The starting design is an antibody Fv modelled against a bacterial FeS cluster biogenesis domain-containing protein, on which it finds no dependable resting place. All structures and outcomes here are computed, with predictions rather than assays behind every verdict.

Target sequence: MISFSERAVEKVREYAGQMPEAAGKELRLFIEGVGCGGFSYGFTFDEERDGDTVVESGGLKVLVDAQSAPHLTGATVDFIEDGRGSGFTVDNPNVPDLPESGGCSGCSCG

Starting design: VH: QVQLVQSGAEVKKPGASVKVSCKGSGYTFVDYHYHWVRQAPGQRLEWIGEISPIFFTKYYNQKFKGRVTLTVDISASTAYMELSSLRSEDTAVYYCARYPVNLTRYNYSEVWGQGTLVTVSS VL: DVVMTQSPLSLPVTPGEPASISCRSSQSLDYYSEHSNLNWYLQKPGQSPQLLIYGISNRASGVPDRFSGSGSGTDFTLKISRVEAEDVGVYYCMQKLYFPPTFGQGTKVEIK

The predicted pose of the binder on its target:
């Protein structure tokens, strides 16, 4: 369903170790909104809730809410570190079902 | 005590750049997204962009295309917004705000910085 | 961009009276996520905005229960069951489902 690269798993564990609030919690990946080029995403550390899909990837237990889950099938999470900066990326084959298509507007497609 | 403290007011000439800082304290910096909003005198709030300490992708309002750069310094618990090629229309109070990466149905809150007045005048 | 239209733009009230503010979006906000698509903020005179309502109807921490939000699709309402003097300021709705997030014009609530 969802997969995390080896580098992404390492970075999730590194950030969790810096956050006392992450103790005893699992990573939650969710769709935050819709825009130019697809979805926007959020990560957090959270307790499992009713209706969550639980995914295991690279030793991480990842939580996905019921509304986000259908839109994340086949998505891959990586951690990029290069001259532009560093951070997590989500490569998602799913596209939003937008009421009107009009190309990239109202956001930076980067 | 949870707070965001922004850098002080700035007076700039057209064509210059300004870099506003937003230092978080009293909480775990990487747990939050940071977004920037401005308010010109007498105008509505206007969203500028968003950066997360843990996401590579940054989001910018196309209105500011190419003029805004958002960065973070995790070790300093500080988010930055740089706006270049300033015009008189950029005179506004600039706010940073955090909202949680953890967006549970019942645990959403925001903290806003005090605002930074940027005045662009010739 | 999704256009958010508030009504009224000015709302003089007497303390103790109810108040109601309307917000309409140019397209439906009923997609993709359960946790946040329409928020309400209060900007008191001389202060930064503060979150009142998130996800249409959820009160943010510390917000009195006299504030309530409702709506769906394109039509949303903030209600104050009994206005108090501390409630004066400019109220904004904001959508954050469609990028970029956009705010309404604001509704100035003031004591008459």
């Amino acid at each position: 369903m969802i997969s995390f690269s080896e580098r992404a798993v390492e970075k999730v564990r590194e950030y969790a170790g810096q956050m006392p609030e992450a103790a005893g919690k699992e990573l939650r990946l969710f769709i935050e909104g819709v825009g130019c080029g697809g979805f926007s995403y959020g990560f957090t550390f959270d307790e499992e809730r009713d209706g969550d899909t639980v995914v295991e990837s690279g030793g991480l237990k990842v939580l996905v809410d019921a509304q986000s889950a259908p839109h994340l099938t086949g998505a891959t999470v990586d951690f990029i570190e290069d001259g532009r900066g560093s951070g997590f990326t989500v490569d998602n084959p799913n596209v939003p079902d937008l009421p009107e298509s009009g190309g990239c507007s109202g956001c930076s497609c980067g | 005590q949870v707070q965001l403290v922004q850098s002080g007011a700035e007076v700039k000439k057209p064509g210059a750049s300004v870099k506003v800082s937003c230092k978080g304290s009293g909480y775990t910096f990487v747990d939050y997204h940071y977004h920037w909003v401005r308010q010109a005198p007498g105008q509505r709030l206007e969203w500028i962009g968003e950066i997360s300490p843990i996401f590579f992708t940054k989001y910018y309002n196309q209105k500011f295309k190419g003029r805004v750069t958002l960065t973070v310094d995790i070790s300093a618990s500080t988010a930055y917004m740089e706006l270049s090629s300033l015009r008189s229309e950029d005179t506004a109070v600039y706010y940073c705000a955090r909202y949680p990466v953890n967006l549970t149905r019942y645990n959403y809150s925001e903290v806003w910085g005090q605002g930074t007045l940027v005045t662009v005048s010739s | 961009d999704v256009v958010m239209t508030q009504s009224p733009l000015s709302l003089p009230v007497t303390p103790g009276e109810p108040a109601s503010i309307s917000c309409r979006s140019s397209q439906s906000l009923d997609y993709y996520s359960e946790h946040s698509n329409l928020n309400w903020y209060l900007q008191k005179p001389g202060q930064s905005p503060q979150l009142l309502i998130y996800g249409i109807s959820n009160r943010a921490s510390g917000v009195p229960d006299r504030f309530s939000g409702s709506g769906s699709g394109t039509d949303f309402t903030l209600k104050i069951s009994r206005v108090e003097a501390e409630d004066v300021g400019v109220y904004y709705c904001m959508q954050k489902l469609y990028f970029p997030p956009t705010f309404g014009q604001g509704t100035k609530v003031e004591i008459k």

The prefixes H: and L: mark the binder's heavy and light chains, and unprefixed residues belong to the target. Numbering runs sequentially along each chain. Each mutant is built on and compared with the current lead, initially the starting design.

Does H:F56M, at a CDR-H2 position with no established contacts, hurt the binder's binding?

Result: No, predicted binding is essentially unchanged. The methionine only grazes S86, and the starting design remains the current lead.

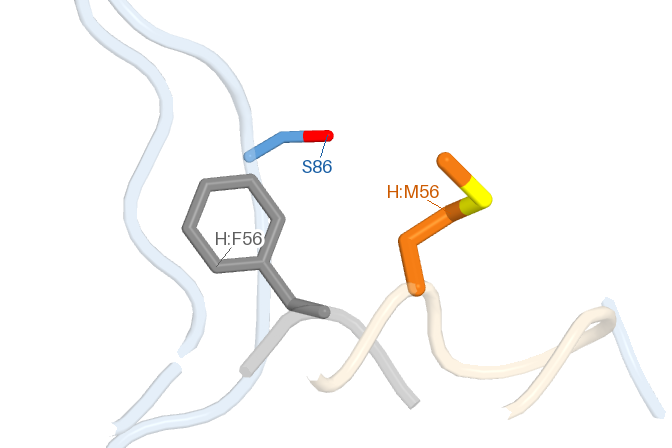
H:F56M beside S86, with the old binder overlaid on the new pose, the old side chain gray, the new one orange and the target blue. The close-ups each come from a single predicted structure, whose polar contacts are dashed; a bond that most other predictions lack is treated as absent in the text.

How would binding shift if the binder took on H:Y59N, another CDR-H2 position whose partners are uncertain?

Result: It would probably not shift. The mutant still cannot be placed reliably, so there are no contacts to interpret, and the tyrosine stays.

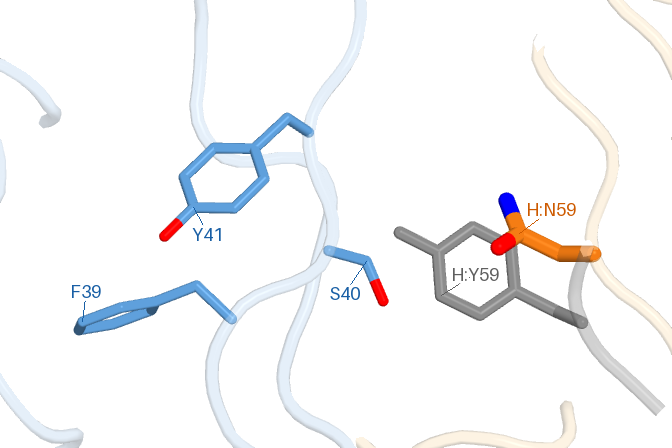
H:Y59N with target residues F39, S40 and Y41.

Quick question: do H:H33R in CDR-H1, H:N102F in CDR-H3 and L:Y32V in CDR-L1, all at positions without settled contacts, together make the binder bind better?

Result: Yes, predicted binding goes up, and this mutant becomes the current lead. H:R33 forms a salt bridge with E32, L:V32 rests against I31, and H:F102 nestles among Y15, M19, L27, F43, F45 and F88. An aromatic ring plausibly suits that hydrophobic patch better than a polar amide, but the gain cannot be assigned to any one substitution.

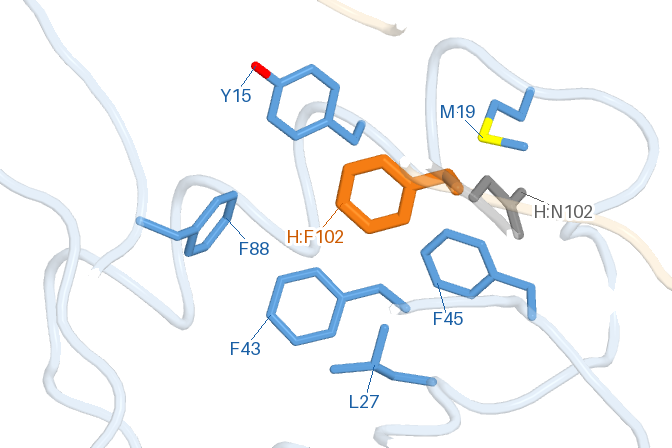
H:N102F among Y15, M19, L27, F43, F45 and F88, with the old binder overlaid on the new pose.

L:D30 in CDR-L1 just brushes Q67. Could you say whether L:D30S is a favourable change?

Result: It is predicted to be neutral and is not kept. Serine also brushes Q67. Elsewhere, L:S36 gains a hydrogen bond to the E32 backbone and H:Y59 meets S40, while packing on R84, F88 and G106 is lost at other positions. These shifts may offset one another.

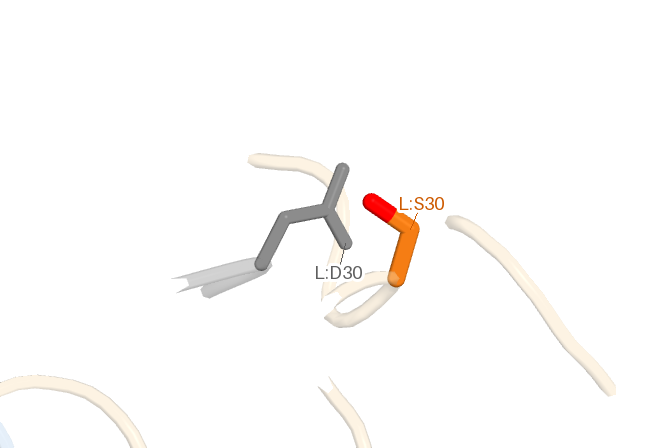
L:D30S, with no target residue near enough to draw.

L:Y31 in CDR-L1 lies against V34 and H71. Does the L:Y31G mutant lose or gain affinity relative to the current lead?

Result: Neither gain nor loss is predicted, and the tyrosine stays. Glycine merely skims Q67, but new hydrogen bonds, from H:N107 to E21 and from the L:V32 backbone to S68, may make up for the missing ring.

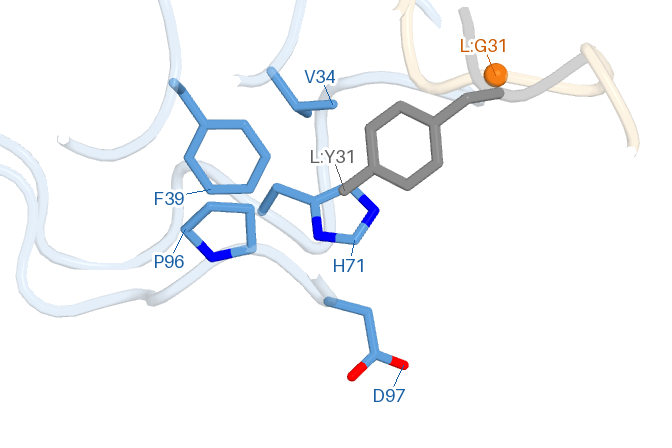
L:Y31G with V34, F39, H71, P96 and D97.

True or false: with L:D30T, replacing the aspartate that grazes Q67, the binder no longer binds as well as the current lead.

Result: False; it is expected to bind about as well. Threonine makes the same glancing contact, and H:Y59 picks up S40. The position seems too peripheral to matter much, and the substitution is dropped.

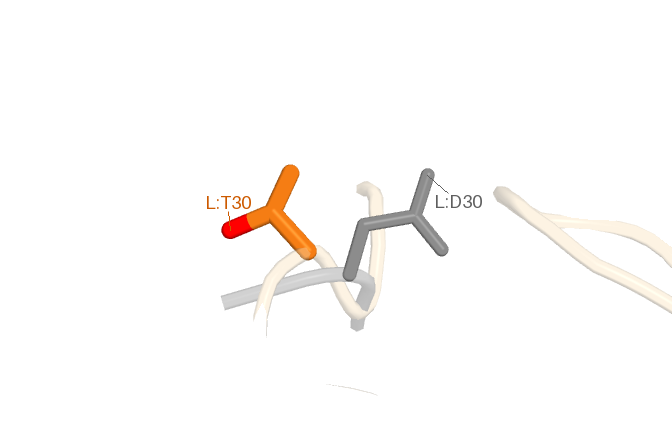
L:D30T, with no target residue within drawing range.

H:I54 in CDR-H2 contacts Y15 and F88 and shares a backbone hydrogen bond with F88. Does H:I54L hurt binding?

Result: No, it helps predicted binding greatly and is carried forward. Leucine keeps both interactions with F88, though not the contact with Y15. Meanwhile H:R33 gains a hydrogen bond to the Y41 backbone, H:Y59 meets S40, and H:L103 settles against T44. Moving the side-chain branch away from the backbone may let the surrounding loops seat better.

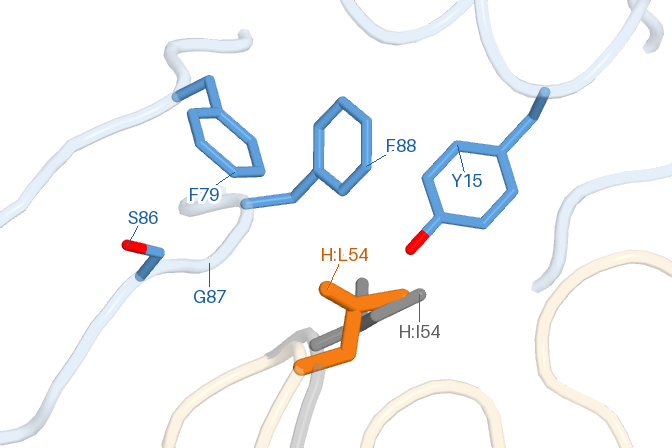
H:I54L with Y15, F79, S86, G87 and F88.

H:L103 in CDR-H3 touches F30 and T44, and its backbone hydrogen-bonds to T44 and to the backbones of F43 and F45. How would binding shift with H:L103Y?

Result: It would probably strengthen, and this mutant becomes the current lead. Tyrosine keeps the T44 and F45 interactions, and neighbouring H:F102 now reaches V12. Its links to F30 and F43 disappear, as do those of H:Y99 to E32 and H:Y59 to S40. A better-seated H:F102 may contribute, but the contacts do not clearly explain the gain.

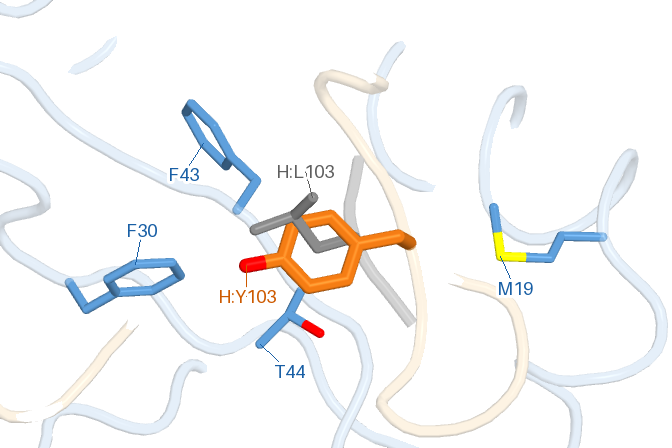
H:L103Y with M19, F30, F43 and T44.

L:H35 in CDR-L1 leans on F30. Does L:H35I make the binder bind better?

Result: No, modelled binding stays about the same, and the histidine remains. Isoleucine leans on F30 too, suggesting that either side chain can cover this ring.

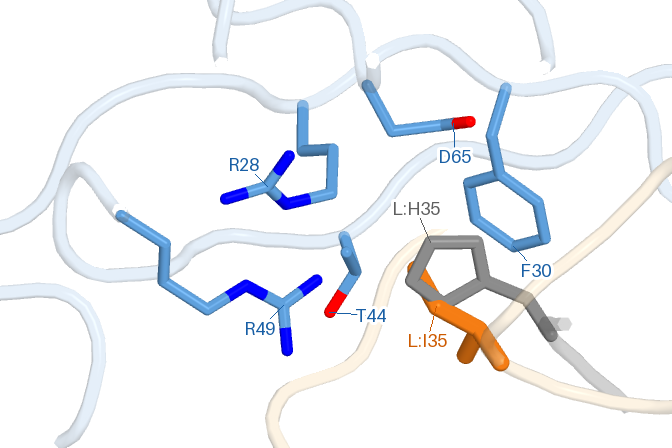
L:H35I with R28, F30, T44, R49 and D65.

H:K58 in CDR-H2 scarcely reaches G110, while H:F102 sits among V12, Y15, L27, F43, F45 and F88. L:F99 in CDR-L3 contacts G35 and S40 and pairs backbones with V34. Could you say whether combining H:K58G, H:F102S and L:F99S is favourable?

Result: No, it is predicted to be strongly unfavourable and is discarded. The binder no longer has a reliable placement. Putting a small polar serine into the hydrophobic patch is a likely cause, although the other two substitutions may share the blame.

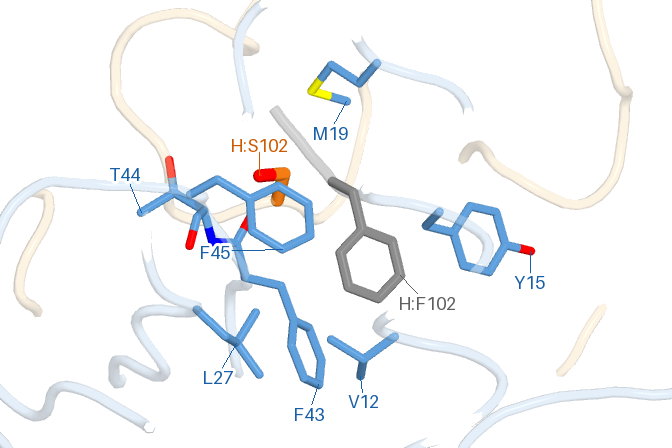
H:F102S with V12, Y15, M19, L27, F43, T44 and F45, the mutant overlaid on the earlier design's pose.

In CDR-H2, H:F55 contacts F43 and F88, and H:F56 lies along R84 through G87 and T89. H:F102 occupies its hydrophobic patch. Does a mutant with H:F55T, H:F56L and H:F102M lose or gain affinity?

Result: It loses a great deal of predicted affinity, so the current lead stands. H:T55 only grazes F88 and T89, and H:L56 hardly reaches R84, whereas H:M102 keeps the patch apart from V12. In addition, L:E34 comes close to the like-charged D65, and L:Y31 loses a hydrogen bond to the D97 backbone. Thinner CDR-H2 packing could explain the drop, but the three effects cannot be separated.

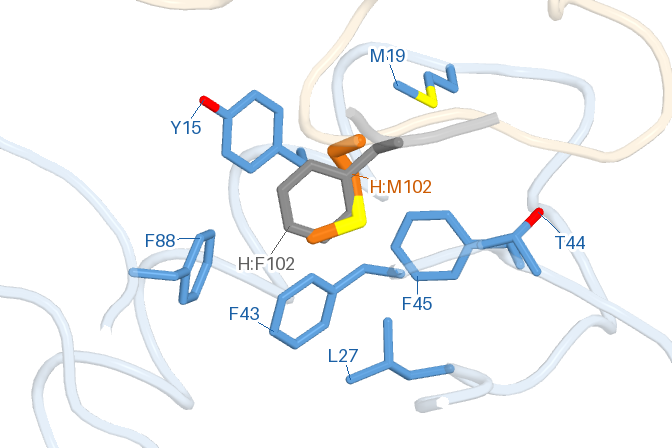
H:F102M with Y15, M19, L27, F43, T44, F45 and F88.

L:F99 rests on G35 and S40 and hydrogen-bonds to V34, backbone to backbone. True or false: with L:F99Y, the binder no longer binds as well as the current lead.

Result: False; computed binding is about equal, and the phenylalanine stays. Tyrosine preserves those interactions, adds packing against G33 and V34, and hydrogen-bonds to S40. The new bond may only repay the cost of taking the hydroxyl out of water.

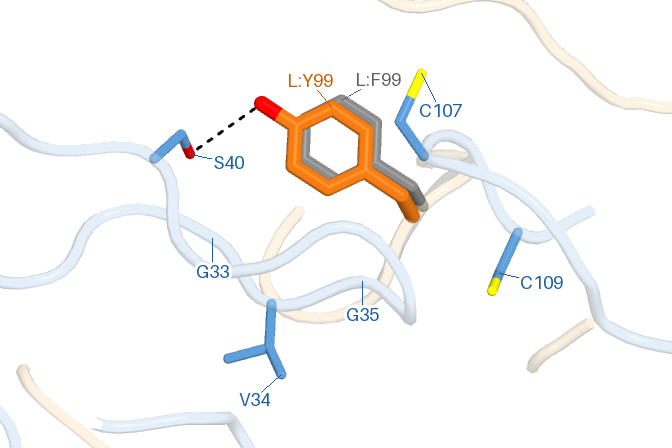
L:F99Y with G33, V34, G35, S40, C107 and C109.

L:V32 sits against I31 and H71. Does L:V32S hurt binding?

Result: No, predicted binding is essentially unchanged, and the valine is retained. Serine makes only faint contact with I31, Q67 and S68, but L:Y31 now meets F39 and hydrogen-bonds to H71, which may compensate.

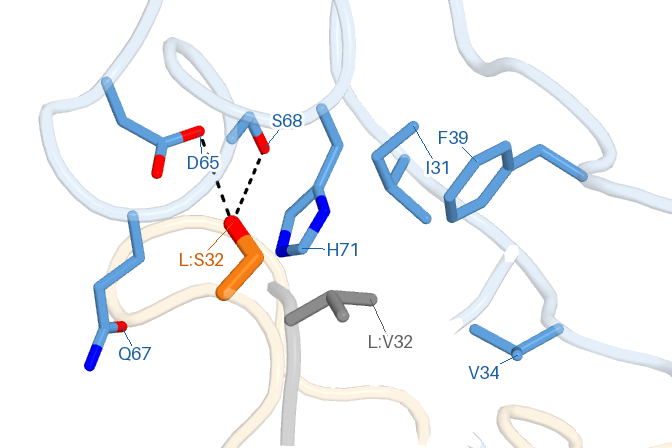
L:V32S with I31, V34, F39, D65, Q67, S68 and H71.

H:F55 presses against F43 and F88. How would binding shift if the binder took on H:F55L?

Result: It would probably strengthen, and the substitution joins the current lead. Leucine keeps only F43, but H:L54 now reaches Y15 and L:Y31 reaches P99. A smaller side chain that is still hydrophobic may give its neighbour room to settle.

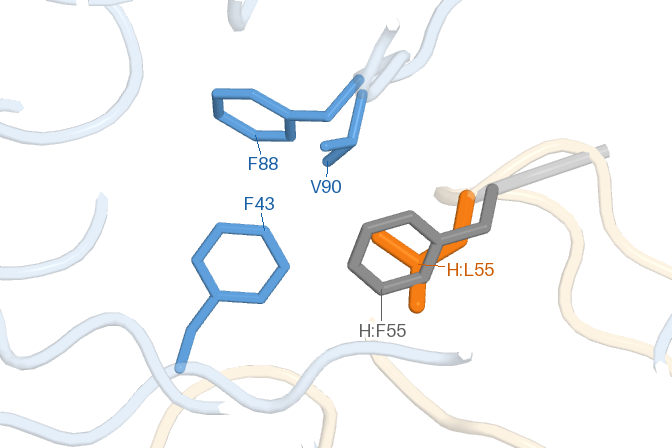
H:F55L with F43, F88 and V90.

L:D30 still makes only marginal contact with Q67. Does L:D30I make the binder bind better?

Result: No, predicted binding stays about the same, and the aspartate remains. Isoleucine also just skims Q67, and L:Y31 loses its contact with P99. Charged, polar and hydrophobic residues fare alike here, probably because the position lies at the rim.

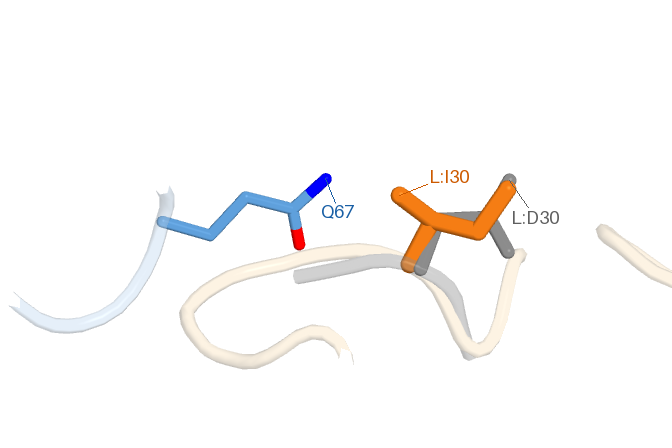
L:D30I beside Q67.

The best design overall carries H:H33R, H:I54L, H:F55L, H:N102F, H:L103Y and L:Y32V. It is predicted to bind far better than the starting design, with a confidently modelled interface.

Final design: VH: QVQLVQSGAEVKKPGASVKVSCKGSGYTFVDYRYHWVRQAPGQRLEWIGEISPLLFTKYYNQKFKGRVTLTVDISASTAYMELSSLRSEDTAVYYCARYPVFYTRYNYSEVWGQGTLVTVSS VL: DVVMTQSPLSLPVTPGEPASISCRSSQSLDYVSEHSNLNWYLQKPGQSPQLLIYGISNRASGVPDRFSGSGSGTDFTLKISRVEAEDVGVYYCMQKLYFPPTFGQGTKVEIK

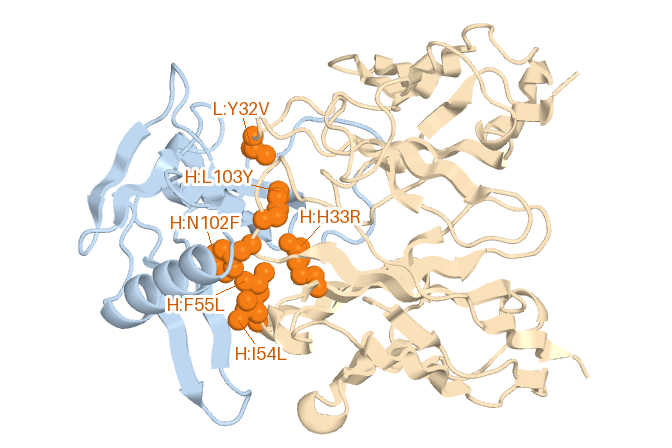
The final complex, with the target pale blue, the binder pale orange and side chains that differ from the start as orange spheres.

What does this target want from a binder? The predictions favour hydrophobic coverage of the patch formed by V12, Y15, L27, F43, F45 and F88. In the best design, phenylalanine at H:102 fills it, flanked by leucines at H:54 and H:55, while H:F56 lies along R84 through G87. Tyrosine is preferred to leucine at H:103. Backbone hydrogen bonds to F88, F45 and V34 frame the site, and the positive charges of H:R33 and L:K96 pair with E32, although their separate contributions are untested.

The light chain is more forgiving, with the single substitutions tried at L:30, L:31, L:32, L:35 and L:99 making little predicted difference. What the predictions disfavour is stripping several interface aromatics at once, as in the combinations that replace H:F102 along with L:F99 or with H:F55 and H:F56.